# Side-chain substitutions in a nanobody against a glyoxalase-like protein

The target was a glyoxalase-like domain-containing protein from Actinomycetes. Its site spanned helices, strands and loops, combining aromatic and proline side chains with several acidic residues and an arginine.

Target sequence: MSTIKQFQVTFDCADPVRLAAFWCEVLGYVMPEVPEGFATWEECFRSLPPEDAIYFACTDPTDVAPRLLFQRVPEGKVAKNRVHLDVRAGVGLVGDERLATLEAECARLMALGAKHVLTQRADGVNESCITMQDIEGNEFCLA

Starting nanobody (VHH) sequence: QVQLVESGGGLVQPGRSLRLSCAASGYISNLNYMAWYRQAPGKQRELVASIFSSGVASYADSVKGRFTISRDNGKNTVYLQMNSLKPEDTAVYYCNVAFGEYWGQGTQVTVSS

The two are predicted to dock like this:
């Protein structure tokens, strides 16, 4: 009988610290403690040689959900991603209350630089969800 | 699988020195940042010192001037030289690499008369 394996999610990105901070706001994740002498990780990374500023991460502070790793790459996004995260913002909600909750979360994330892509309303078979893009254009869903 | 092995802890009198080491084994793709944390009984874990692969280091104010972090990139090993130890330094010291992905099991440092 095989053992269930754990995983992490890696984002290829242009700005690891900035993207990590956005996903902390989405998920309630936390970044590592900032080293003494810096106010922020962005300040810290600006002071580093490029080879030190490639990787960053954020984690679930309850140590349950997978870690997110952010890896700086020179390539930009060219087409729609074929994998995306579903952020469970509407758990246990249905109908108008669910949609209102998802819309409120969408608005909050847009204020942080995300973009709305598509709202799919409940249709008798499926409940509502909202497709968004993060601050580097990666698709994700509020559901 | 990655394993971190800390060593060098122990019981010492105030004013003495200890040198901690942490060797990482296995494959680690993002060793650009290595750190030492400590946790005293009843307190939250706190960052003590950190170092990037280039040698850029940072220290908590409480240890600055007394502790020195260093690394040997060829051996994937990070060190913490702890001089002028005080009772307040008593804690379990943890090695951490890859921005929190891997933690050692900890090594006890006790500073007591």
């Amino acid at each position: 009988m095989s053992t269930i394996k754990q995983f992490q999610v890696t984002f290829d990105c242009a700005d690891p610290v900035r993207l990590a901070a956005f996903w902390c706001e989405v998920l309630g994740y936390v970044m590592p403690e900032v080293p003494e002498g810096f106010a922020t990780w962005e300040e810290c990374f600006r002071s580093l040689p490029p080879e030190d500023a490639i990787y960053f991460a954020c984690t679930d502070p309850t140590d349950v959900a997978p870690r997110l790793l952010f890896q700086r790459v020179p390539e930009g996004k060219v087409a729609k991603n074929r994998v995306h995260l579903d952020v469970r913002a509407g758990v246990g909600l249905v109908g108008d209350e669910r949609l209102a909750t998802l819309e409120a979360e969408c608005a909050r994330l847009m204020a942080l630089g995300a973009k709305h892509v598509l709202t799919q309303r409940a249709d008798g078979v499926n409940e509502s969800c909202i497709t968004m893009q993060d601050i580097e254009g990666n698709e994700f869903c509020l559901a | 699988q990655v394993q971190l092995v800390e060593s060098g802890g122990g019981l010492v009198q105030p004013g003495r020195s200890l040198r901690l080491s942490c060797a990482a084994s296995g494959y680690i793709s993002n060793l650009n940042y290595m750190a030492w944390y400590r946790q005293a009984p009843g307190k939250q874990r706190e960052l003590v010192a950190s170092i990037f692969s280039s040698g850029v280091a940072s220290y908590a104010d409480s240890v600055k001037g007394r502790f020195t972090i260093s690394r040997d990139n060829g051996k994937n090993t990070v060190y913490l030289q702890m001089n002028s130890l005080k009772p307040e330094d008593t804690a379990v010291y943890y090695c951490n690499v890859a921005f929190g992905e891997y933690w050692g099991q900890g090594t006890q440092v006790t500073v007591s008369s």

Residues were numbered sequentially along each chain rather than by an antibody scheme, and CDR1 to CDR3 denote the binder's recognition loops. All structures and effects were computed, and none was measured experimentally.

## CDR1 and the target's aromatic surface

The N30D substitution in CDR1 was predicted to outperform the starting design and was carried forward. Asn30 had rested against target Tyr55, whereas Asp30 formed a salt bridge with target Arg67. Adding a complementary charge with little change in size apparently outweighed the loss of some Tyr55 packing and of backbone hydrogen bonds from binder Ser53 and Phe99.

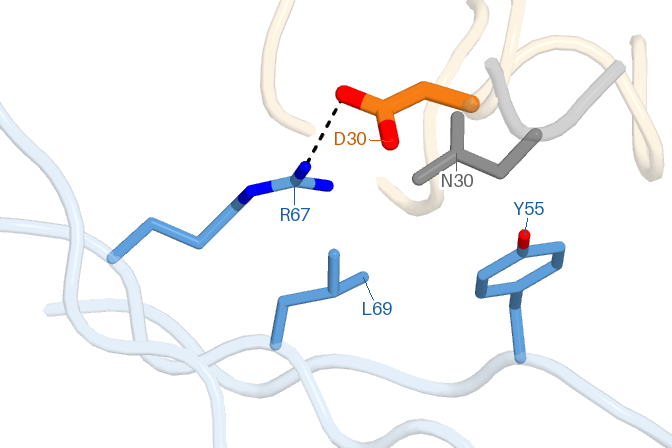
N30D, with the old side chain in gray, the new in orange, and target Tyr55, Arg67 and Leu69 in blue. In every panel, a dashed line is a polar contact in that particular model; some don't hold up in repeat predictions, and the text doesn't count them.

Relative to the best design so far, Y33K in CDR1 with F99H in CDR3 was predicted to bind far worse. Binder Tyr33 had lain against target Pro35 and Trp41, and binder Phe99 against target Pro32, Trp41, Tyr55, Phe56 and Ala57. The variant could not be placed reliably on the target. More polar side chains probably suited this largely nonpolar surface poorly, although their separate effects were unresolved.

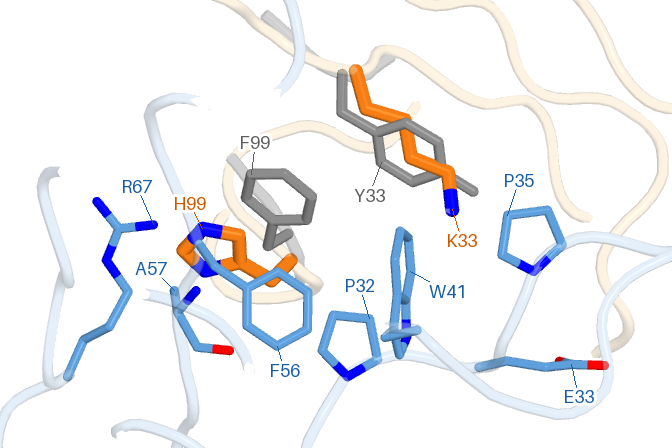
Y33K and F99H, laid onto the earlier design's pose, with target Pro32, Pro35, Trp41 and Phe56.

## CDR2 and the helices around target Trp41 and Asp52

The S54R variant, altered in CDR2, was expected to lose much of its affinity. Ser54 had hydrogen-bonded to target Asp52 through both backbone and hydroxyl, and with arginine no dependable binding mode emerged. Despite its complementary charge, the long side chain presumably could not reproduce that close geometry.

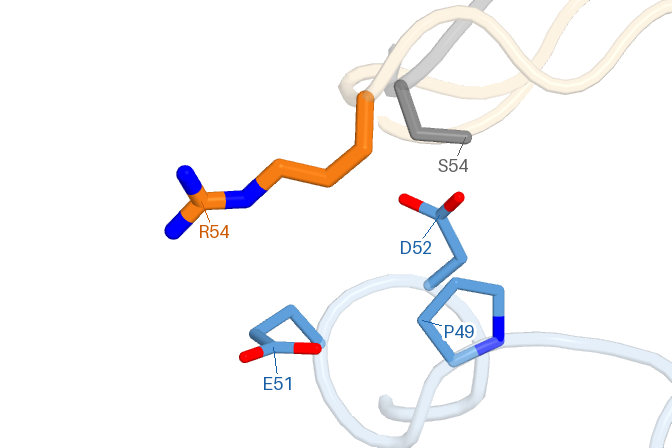
S54R with target Pro49, Glu51 and Asp52.

The S54N variant also bound far worse in the prediction. Its orientation on the target was uncertain, leaving no evidence that asparagine could replace the serine's bonds to target Asp52. Even a modestly larger polar residue seemed unsuitable here.

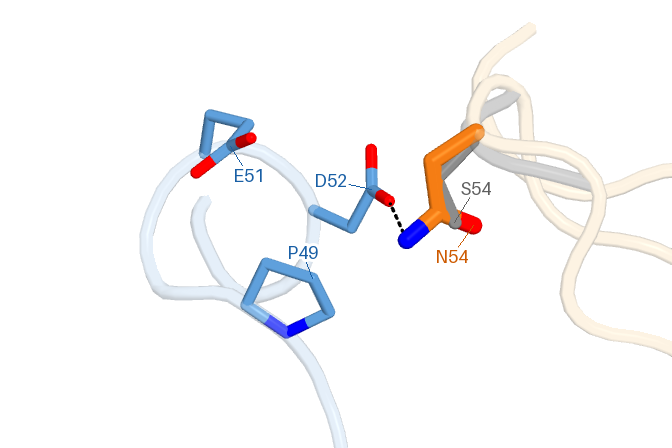
S54N with target Pro49, Glu51 and Asp52.

The CDR2 pair F52R and S54G was computed to underperform the best design so far by a wide margin. Binder Phe52 had covered target Cys44, Leu48 and Asp52, but the variant gave no trustworthy complex. Loss of that ring's packing, of the Ser54 hydroxyl, or of both could have been responsible.

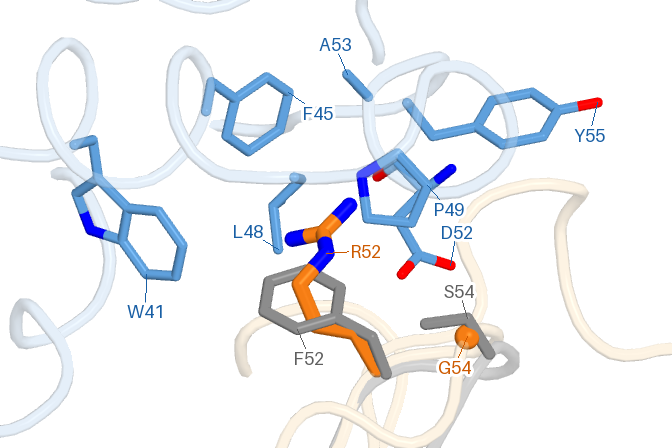
F52R and S54G, laid onto the earlier design's pose, with target Trp41, Leu48 and Asp52.

Compared with the best design so far, Y33R in CDR1 was predicted to bind far worse. The tyrosine's contacts with target Pro35 and Trp41 gave way to an unresolved binding mode. As with lysine, a flexible cation was probably a poor partner for these rings.

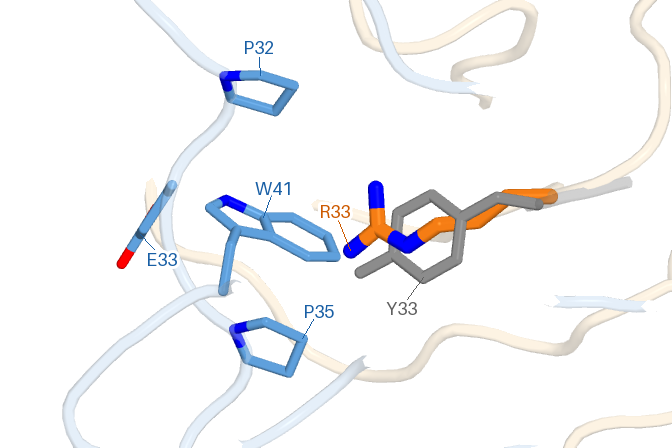
Y33R with target Pro32, Glu33, Pro35 and Trp41.

## The surroundings of target Arg67

The variant combining D30Y in CDR1 and E101W in CDR3 was expected to lose affinity. Both original residues had formed salt bridges with target Arg67. Tyr30 instead met target Tyr55 and Leu69, while Trp101 lay against target Gln8 and Arg67. The added aromatic packing apparently did not repay the lost charge pairing, though neither substitution could be blamed alone.

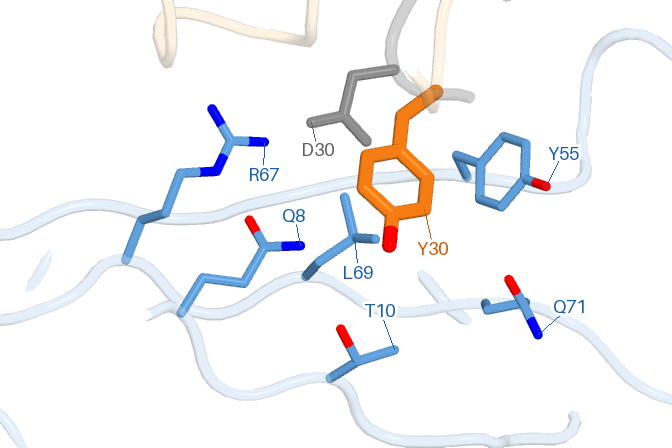
D30Y with target Tyr55, Arg67 and Leu69.

The E101R variant bound worse, according to the prediction. Arg101 still touched target Arg67 but exchanged the glutamate's salt bridge for one with target Asp63. Placing a positive charge beside the target's arginine may have cost more than the new pairing returned.

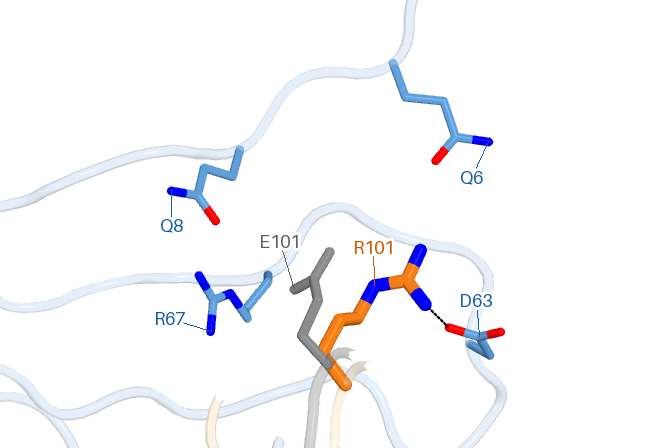
E101R with target Asp63 and Arg67.

## CDR2 along target Leu48 to Asp52

The S53R substitution was predicted to match the best design so far and was not adopted at this step. Ser53 had hydrogen-bonded to target Asp52, which Arg53 only grazed. That bond therefore seemed dispensable, in contrast to those of the neighbouring binder Ser54.

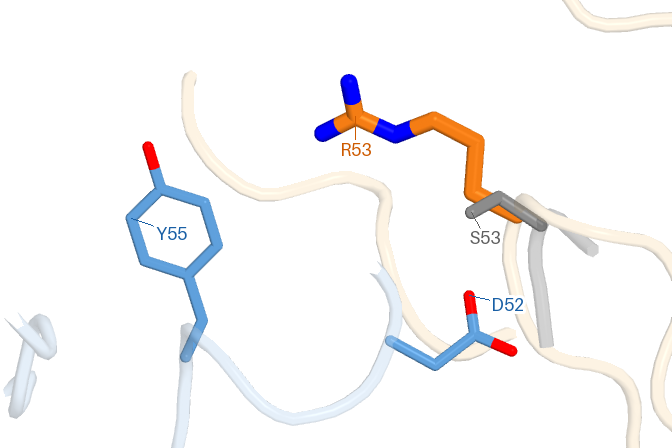
S53R with target Asp52 and Tyr55.

Relative to the best design so far, V56I was expected to bind about equally, so N30D remained the only retained substitution. Isoleucine kept the valine's contact with target Leu48 and also reached target Pro49, but the extra nonpolar contact brought no evident benefit.

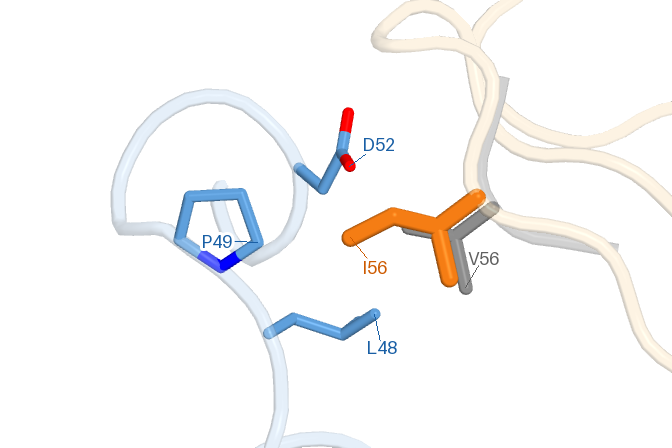
V56I with target Leu48, Pro49 and Asp52.

## CDR3 and CDR1 around the target's strands

The A98G variant, altered in CDR3, was predicted to gain affinity and became the best design so far. Glycine preserved the backbone hydrogen bond to target Arg67. Elsewhere, binder Ile28 and Ser29 settled against target Tyr55, with Ser29 also reaching target Leu69, while binder Phe99 left target Trp41 and binder Glu101 lost its salt bridge. Removing the methyl group may have let the loops seat differently.

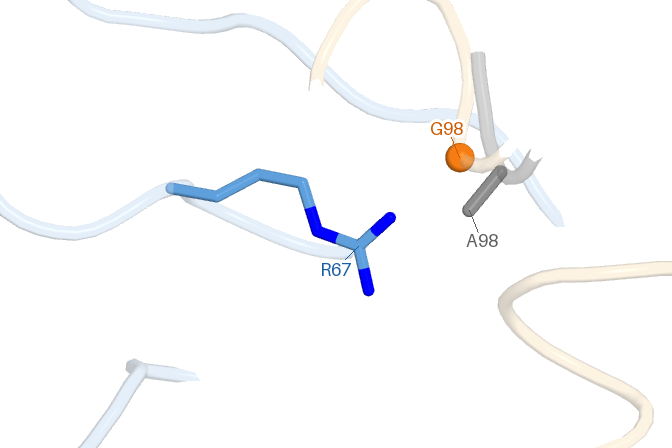
A98G with target Arg67.

The variant carrying S53R in CDR2 and F99Y in CDR3 bound better in the prediction, and both substitutions were kept. Tyr99 retained the ring's contacts with target Pro32, Tyr55, Phe56 and Ala57 and added a hydrogen bond to the backbone of target Tyr55. Arg53 again gave up the serine's bond and merely brushed target Asp52. Because S53R alone had been neutral, albeit before A98G, the new hydroxyl was the likelier source of the gain.

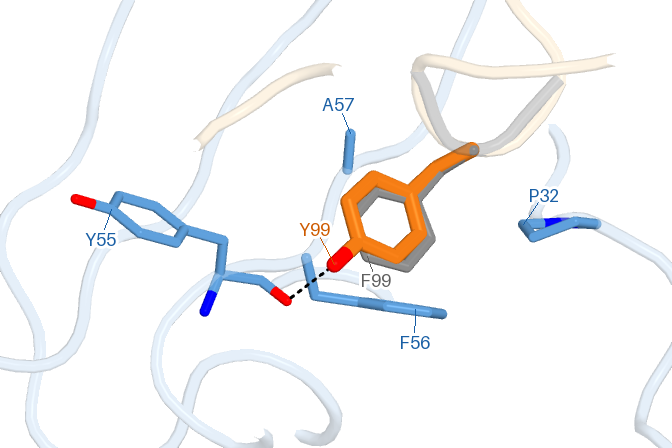
F99Y with target Pro32, Tyr55, Phe56 and Ala57.

The CDR1 pair I28W and N32R was computed to underperform the best design so far. Trp28 lay against target Tyr55, as isoleucine had. Arg32 also touched that ring, and bonded to the backbone of target Glu51 where asparagine had bonded to that of Asp52. Binder Ser29 lost target Leu69 and binder Tyr33 lost target Pro35, but CDR2 gained contacts, so the interface offered no clear explanation.

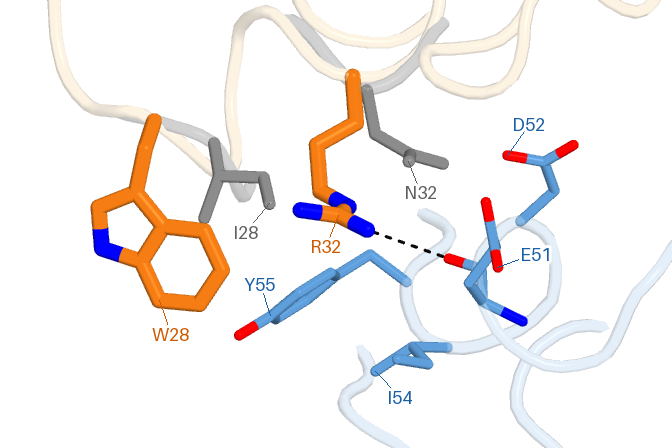
I28W and N32R with target Glu51, Asp52 and Tyr55.

Against the best design so far, Y99V in CDR3 was predicted to bind far worse. Valine still touched target Pro32, Phe56 and Ala57 but lost both the packing and the hydrogen bond with target Tyr55. It was probably too short to span this surface, and the return of the binder's Glu101 salt bridge did not compensate.

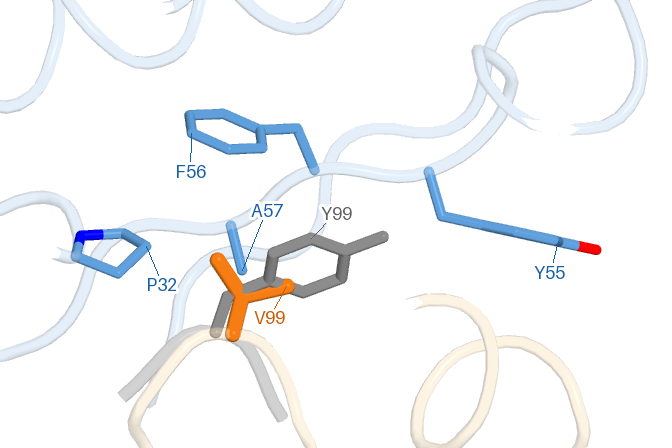
Y99V with target Pro32, Tyr55, Phe56 and Ala57.

The Y33L variant, altered in CDR1, was expected to lose affinity. Leucine maintained contact with target Trp41 but not Pro35. The penalty was smaller than with arginine, suggesting that nonpolar character met part of the requirement and the tyrosine's broad ring supplied the rest.

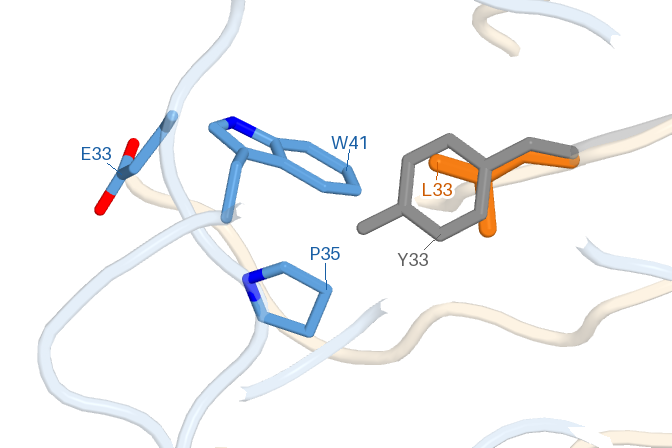
Y33L with target Glu33, Pro35 and Trp41.

The variant with D30E in CDR1 and G98Y in CDR3 was modelled as binding far worse. Glu30 lost the aspartate's salt bridge to target Arg67 and found no lasting partner. Tyr98 kept the backbone bond to that arginine and also leaned against it, while binder Ile28 and Ser29 parted from target Tyr55 and Leu69, respectively. The longer acid, the added bulk, or both may have displaced CDR1.

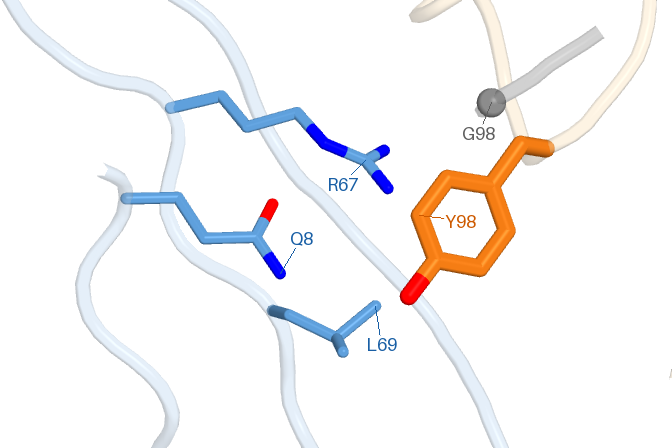
G98Y with target Gln8, Arg67 and Leu69.

## The interface as a whole

The best design overall carried N30D, S53R, A98G and F99Y. It was predicted to bind far better than the starting nanobody, with a confidently modelled interface.

Final sequence: QVQLVESGGGLVQPGRSLRLSCAASGYISDLNYMAWYRQAPGKQRELVASIFRSGVASYADSVKGRFTISRDNGKNTVYLQMNSLKPEDTAVYYCNVGYGEYWGQGTQVTVSS

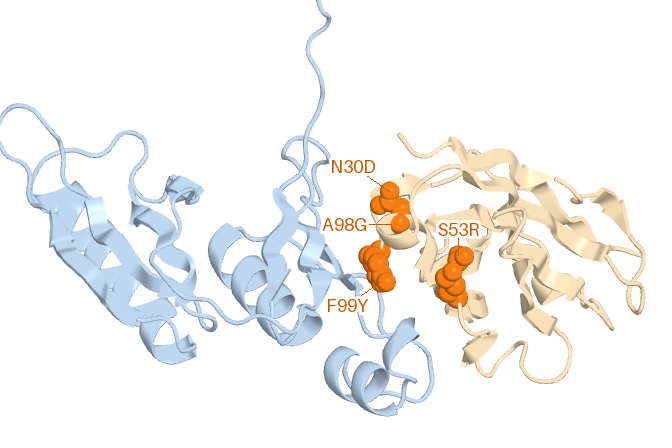
The final complex, with the target in pale blue, the binder in pale orange, and side chains differing from the start as orange spheres.

The predictions favored aromatic binder residues on the target's nonpolar surfaces: Tyr33 against target Pro35 and Trp41, and Tyr99 across target Pro32 and Tyr55 to Ala57, where its hydroxyl reached the backbone. Binder Phe52 covered target Cys44 and Leu48, although it was never varied alone. The preferred polar partners were short, with binder Asp30 facing target Arg67 and binder Ser54 facing target Asp52. Glycine was favored at binder position 98 and glutamate at 101, even though the latter's salt bridge did not persist, while positions 53 and 56 tolerated the substitutions tried.

The predictions disfavored a cation or leucine at binder position 33, larger residues at 54, valine at 99 and arginine at 101. Paired substitutions also cautioned, less certainly, against replacing Asp30 or adding bulk at binder positions 28, 32, 98 and 101.